Mutating a nanobody against a 4Fe-4S binding protein

The target was a 4Fe-4S binding protein from Chloroflexota, possibly a single domain of it: MKFLAHKQEICDGCRKCEEVCSQLYFKTTDRNYSAIRINNNFNTYHAKKCTQCGECINMCTANAIYRDRNGVVRIDKKLCVGCMGCVGFCTELVMFYNDDQPTPFKCVACGACVKACPKHALEILVSQA

The starting nanobody, numbered sequentially along the chain and not by an antibody scheme: QVQLVESGGGLVRPGGSLRLSCAASGSSSTFDLMGWYRQAPGKQRELVARIFGYGETDYADSVKGRFTISRDNAKNAVYLQMNSLKPEDTAVYYCNAYLVTETLPEYWGQGTQVTVSS

The predicted pose of the binder on its target:
Amino acid sequence: MKFLAHKQEICDGCRKCEEVCSQLYFKTTDRNYSAIRINNNFNTYHAKKCTQCGECINMCTANAIYRDRNGVVRIDKKLCVGCMGCVGFCTELVMFYNDDQPTPFKCVACGACVKACPKHALEILVSQA
Amino acid sequence: QVQLVESGGGLVRPGGSLRLSCAASGSSSTFDLMGWYRQAPGKQRELVARIFGYGETDYADSVKGRFTISRDNAKNAVYLQMNSLKPEDTAVYYCNAYLVTETLPEYWGQGTQVTVSS
């Protein structure tokens, strides 16, 4: 199972990861379009991003959510009907939605933010499913 | 210096097919996102299709089911197979690519003309 991991002790909160994610997928620097969100709690920086847990797969009545060959949870945009039930269901609150988009979105462990992080606080890991 | 060069455009009758190619030169890195945009006379440039280095694709609604994007990472190239072409598909088609670094450089080709006419 492929997923994004964050090293909290190394992160300095620069939010370059948010900027790259939003720009790559949505051509905007608006961080509401980023699938990774950096939260500051007394100068301790925590990354909110999908853990690839897959709990949303069985709740999708349109059967639009599936796990790919690398264990990454994906949304099939052809099948998704835009009900947004998975946004509310996600216990980690890392399934995101914006009003101008027809489908929700989440981290797909693409590694773009890893390449862009100047402190190397991010990495793509593989775990046994 | 990175350059994107499109090829495969031309004149075709309605219902015909074309395959566009875009080859990159001057880059030692595989692009993280490659795609095709088009611009018809008097209209804004619009996304046609894009493909990520990990294989995910997005298509404009107007081309879904008719166009297929693919890429060859070893050649640093992207392709657009255009089937069931319509006069409304007439435009200049531009190759686009992103390389993810701290600066996120974006590259554009010069364009190739596609004309769908009787």

All structures and effects on binding described here were computed, and none was tested by experiment.

The first step put G53D into the nanobody's CDR2, and the resulting sequence was predicted to bind the target much more tightly. The starting design had no reliable placement on the target, whereas this one docked with Asp53 in a salt bridge to Lys115, on a target helix. Glycine has no side chain to offer a lysine, so the new carboxylate probably helped settle the orientation. This became the best design so far.

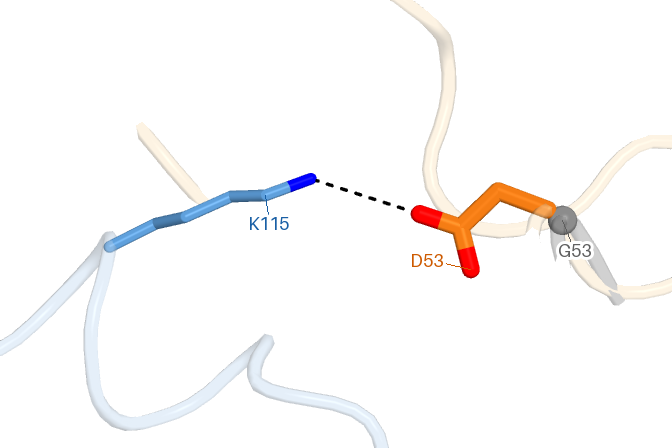
G53D beside the target's Lys115, with the old side chain in gray, the new one in orange and target residues in blue. In every panel, a dashed line is a polar contact in that particular model; only those that persist from model to model count as bonds in the text.

The R50I change, also in CDR2, seemed to hurt predicted binding badly and was dropped. Arg50 had made a hydrogen bond to the backbone of the target's Tyr25, although it also sat near the like charge of the target's Lys77. Isoleucine removed that charge, but its side chain cannot form hydrogen bonds, and the variant no longer docked convincingly. The bond was apparently worth more than any relief from repulsion.

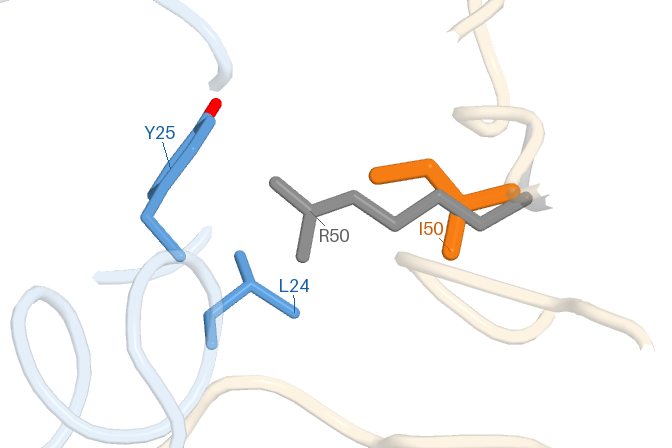
R50I laid onto the earlier design's pose, with the target's Leu24 and Tyr25.

Modeled binding with E106K, in CDR3, worsened sharply. Glu106 had formed a salt bridge with Lys27 in a target loop, and the mutation left the nanobody without a dependable pose. Reversing the charge would turn an attraction into a repulsion between two lysines, which is the likely explanation. Glu106 stayed.

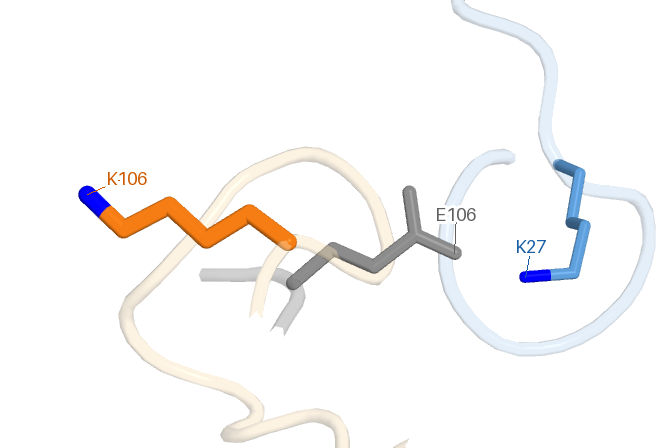
E106K laid onto the earlier design's pose, with the target's Lys27.

For T101Y, the prediction was that binding went far down. Thr101 in CDR3 had rested against the target's Lys115, and with tyrosine there no clear binding mode emerged. An aromatic ring can lie well along a lysine side chain, but this position may have lacked the room for one. The mutation was discarded.

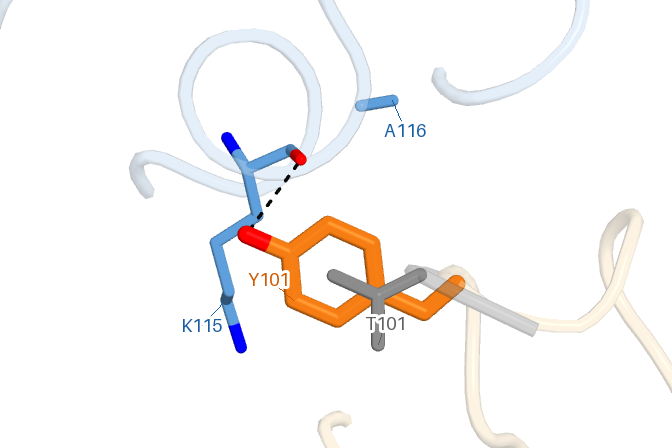
T101Y with the target's Lys115 and Ala116.

The sequence containing T101F was predicted to bind much more loosely, and it was also set aside. Threonine's contact with the target's Lys115 again gave way to an uncertain pose. Since phenylalanine lacks tyrosine's hydroxyl, the two results pointed to the bulk of the ring, or to the loss of threonine's small, branched, polar side chain.

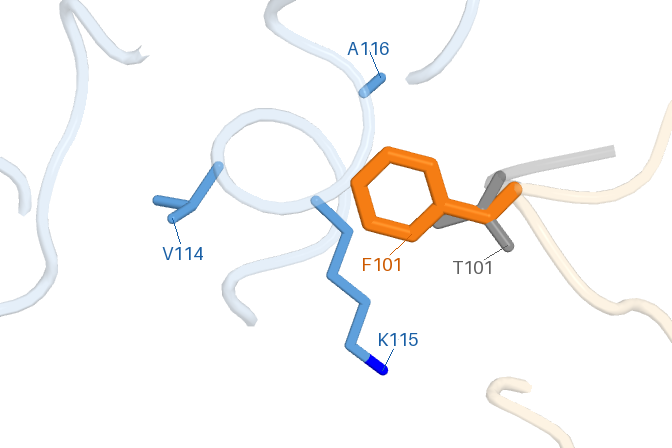
T101F with the target's Val114, Lys115 and Ala116.

The P105T change, further along CDR3, seemed to help predicted binding a great deal. Pro105 had only grazed the target's Gln23, and Thr105 made no lasting contact at all, so the gains lay elsewhere in the loop. The backbone of Val100 now formed a hydrogen bond to the target's Lys115, Thr101 made a backbone-to-backbone bond with the target's Ala116, and Leu104 settled against the target's Gln23. Proline restricts the main chain, and removing it plausibly let CDR3 fit the target's helices better.

In exchange, both the Asp53 salt bridge and the Thr101 packing against the target's Lys115 disappeared. The contact that had accompanied the first improvement was thus dispensable in this arrangement. The best design so far now carried G53D and P105T.

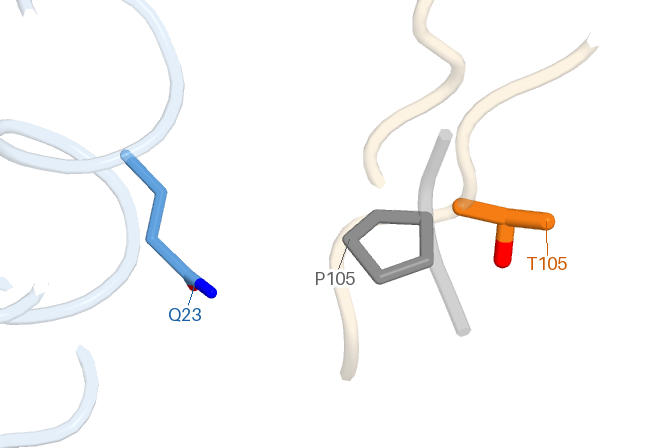
P105T with the target's Gln23.

Computed binding with E102H held about level. Glu102 in CDR3 had only brushed the target's Lys16, Lys115 and Ala116, and histidine did the same. Despite the two nearby lysines, the glutamate had made no salt bridge, which may be why its charge was not missed. With no clear gain, the mutation was not kept.

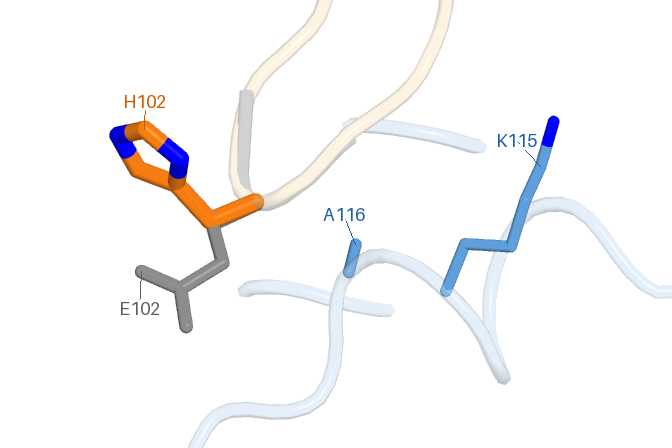
E102H with the target's Lys115 and Ala116.

For F52I, in CDR2, predicted binding was steeply down. Phe52 had lain against both Leu24 and Tyr25 on a target helix, while isoleucine reached only Tyr25. The nanobody's Arg50 picked up packing on Tyr25 and a hydrogen bond to the Leu24 backbone, but Tyr54 lost its hydrogen bond to Tyr25 and Thr101 lost its backbone bond to the target's Ala116. The broad ring seemed to cover both hydrophobic residues and to keep other parts of the interface in register. Phe52 was retained.

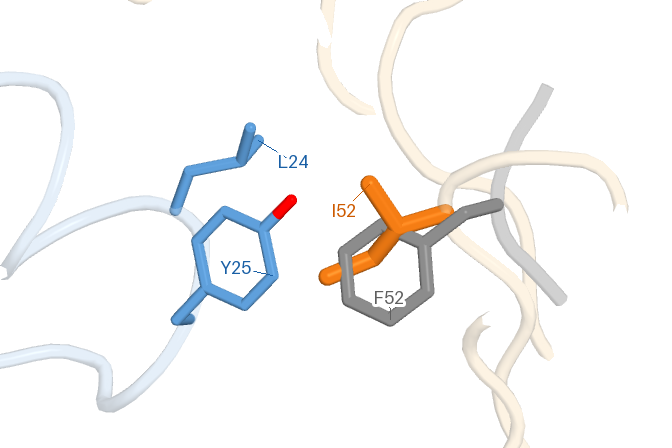
F52I with the target's Leu24 and Tyr25.

The sequence containing Y54T was expected to bind far more loosely and went no further. Tyr54 in CDR2 had formed a hydrogen bond with the target's Tyr25 while packing against Arg74 on a target strand and the target loop residues Val108 and Cys110. Threonine kept only the Cys110 contact. It has a hydroxyl too, but presumably on too short a side chain to reach the same partner, and it has no ring to spread across the patch.

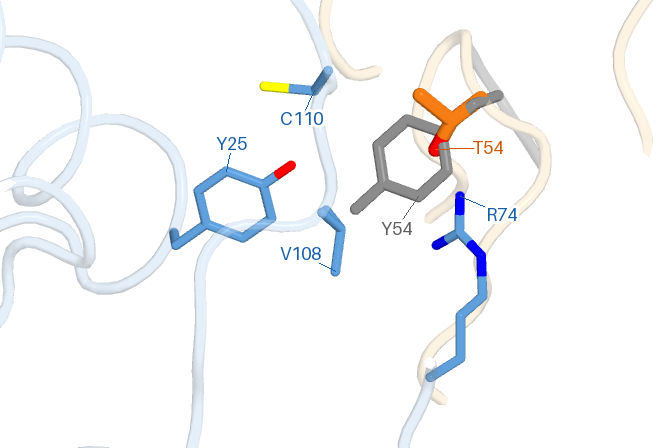
Y54T with the target's Tyr25, Arg74, Val108 and Cys110.

The next step combined R50I and L104Q, which together seemed to hurt modeled binding severely. Arg50 had supplied its bond to the backbone of the target's Tyr25, and Leu104 in CDR3 had packed against the target's Gln23 and Leu24. The double mutant could not be placed with any certainty and was dropped. A polar glutamine might suit Leu24 less well, but R50I alone had already unsettled an earlier design, so the effect of L104Q remained unknown.

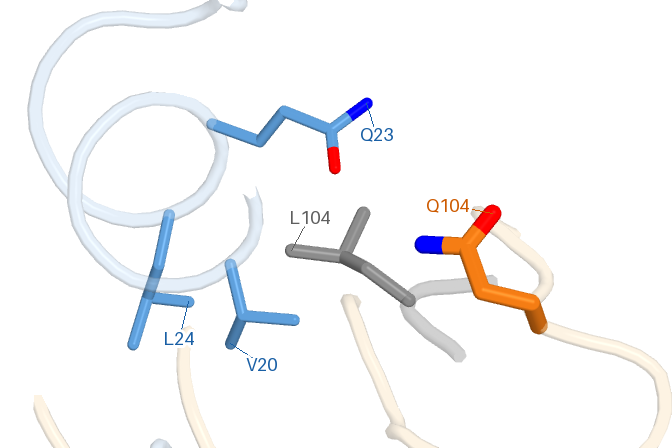
L104Q laid onto the earlier design's pose, with the target's Val20, Gln23 and Leu24.

Predicted binding with F52P worsened greatly. The ring that had covered the target's Leu24 and Tyr25 was gone, and no reliable pose remained. As with isoleucine, the smaller side chain probably could not span the pair, and proline may also have distorted the CDR2 backbone. The best design so far was unchanged.

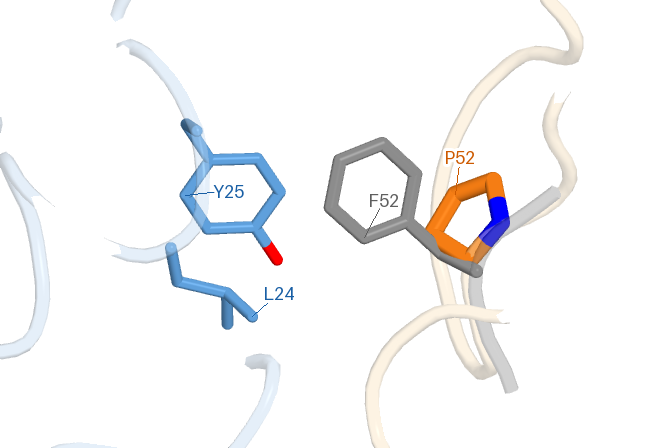
F52P with the target's Leu24 and Tyr25.

For Y98F and V100G together, both in CDR3, the computed verdict was that binding fell a long way. Tyr98 had packed against the target's Leu24 and Lys27 and formed a hydrogen bond to that lysine. Val100 had nestled among the target's Val20, Ala112 and Lys115, with its backbone bonded to Lys115. The variant lacked a trustworthy pose and was discarded. Phenylalanine removed a hydroxyl, while glycine removed a hydrophobic side chain and probably loosened the loop, so either mutation could have been responsible.

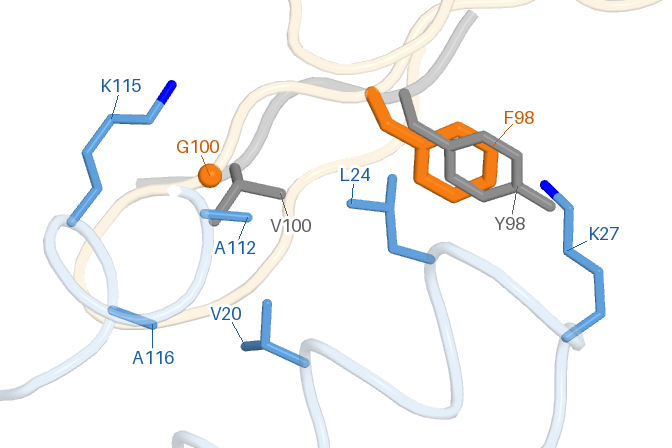
V100G and Y98F with the target's Val20, Leu24, Lys27, Ala112, Lys115 and Ala116.

The sequence containing R50P and Y54L was predicted to bind much more loosely and was not carried forward. Pro50 made no consistent contact where arginine had bonded to the backbone of the target's Tyr25. Leu54 only skimmed the target's Lys2, Arg74 and Cys110, without tyrosine's hydrogen bond or close packing. In CDR3, Tyr98 and Glu106 also lost their polar contacts with the target's Lys27, suggesting that the disturbance had spread beyond CDR2. The two mutations could not be separated, though each hit a position that had already proved sensitive.

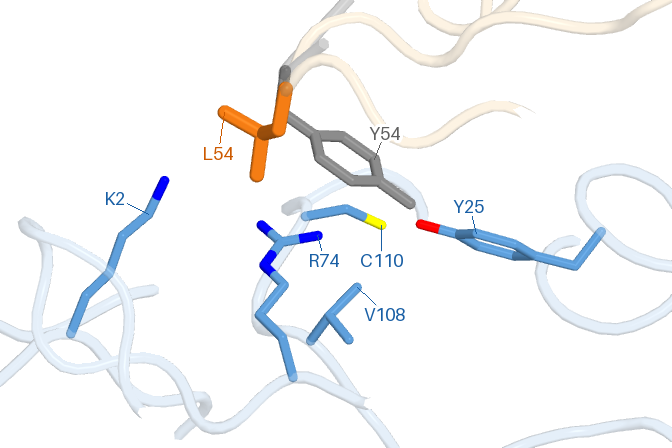
Y54L with the target's Lys2, Tyr25, Arg74, Val108 and Cys110.

The Y98N and E102Y changes, made together in CDR3, seemed to help predicted binding. Asn98 made only marginal contact with the target's Leu24 and Lys27, giving up tyrosine's packing and hydrogen bond, and the nanobody's Tyr37 also lost a hydrogen bond to Lys27. Meanwhile Tyr102 packed against Pro118 in a target loop, a contact that neither glutamate nor histidine had made. Aromatic rings stack well on proline, so this is a plausible source of the gain, but neither mutation was tried alone. Tyr98 was evidently replaceable, at least alongside Tyr102. Both mutations entered the best design so far.

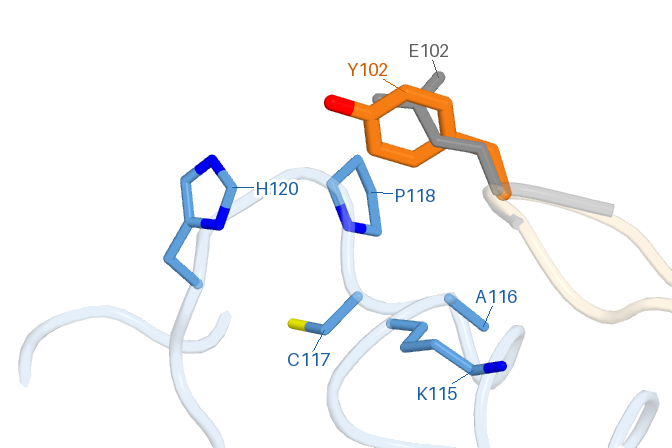
E102Y with the target's Lys115, Ala116, Cys117, Pro118 and His120.

Modeled binding with F52L worsened substantially. Like isoleucine, leucine kept the contact with the target's Tyr25 but lost Leu24, and Arg50 again came to pack on Tyr25 without making up the difference. Hydrophobicity alone was apparently not enough at this position, and Phe52 stayed.

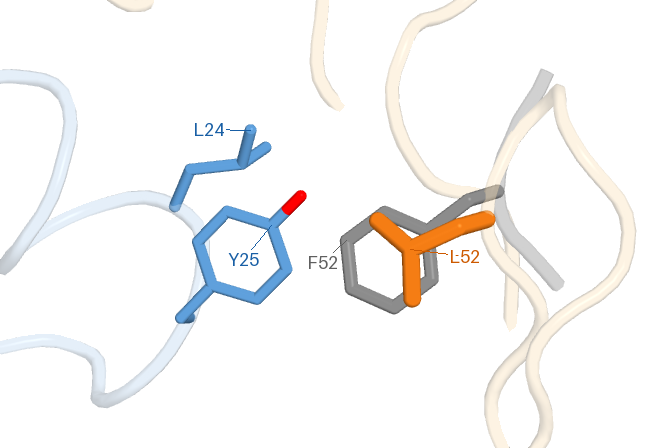
F52L with the target's Leu24 and Tyr25.

The best design overall carried G53D, Y98N, E102Y and P105T. It had a confidently modeled interface and was predicted to bind far better than the starting nanobody.

Its sequence: QVQLVESGGGLVRPGGSLRLSCAASGSSSTFDLMGWYRQAPGKQRELVARIFDYGETDYADSVKGRFTISRDNAKNAVYLQMNSLKPEDTAVYYCNANLVTYTLTEYWGQGTQVTVSS

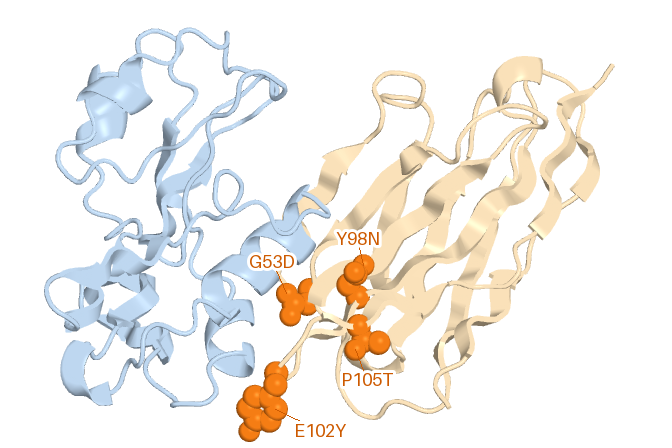
The whole final complex, with the target in pale blue, the nanobody in pale orange and the side chains that differ from the start as orange spheres.

The predictions favored a binder that covered the target's Leu24 and Tyr25 with hydrophobic packing backed by hydrogen bonds. On the nanobody, that meant a phenylalanine ring at 52, a long hydrogen-bond donor in Arg50, and a tyrosine at 54 that could bond to Tyr25 while reaching the target's Arg74, Val108 and Cys110. Asp32 and Leu33 in CDR1 and Leu104 in CDR3 added packing on Leu24. In the favored CDR3 arrangement, hydrophobic Val100 sat among the target's Val20, Ala112 and Lys115, the backbone at 100 and 101 bonded to the target's Lys115 and Ala116, and aromatic Tyr102 lay on the target's Pro118. Threonine was preferred to proline at 105, probably for the sake of loop shape.

The target's positive charges were met by acidic nanobody residues, with Asp32 pairing with Lys115, Glu56 with Arg74, Asp58 with Lys77 and Glu106 with Lys27. Of these, only Glu106 was probed by mutation, and Asp53 was favored when introduced even though its salt bridge did not last. The predictions argued against smaller or aliphatic replacements at nanobody positions 50, 52 and 54, a positive charge at 106, and aromatic rings at 101, the last tested only before CDR3 rearranged.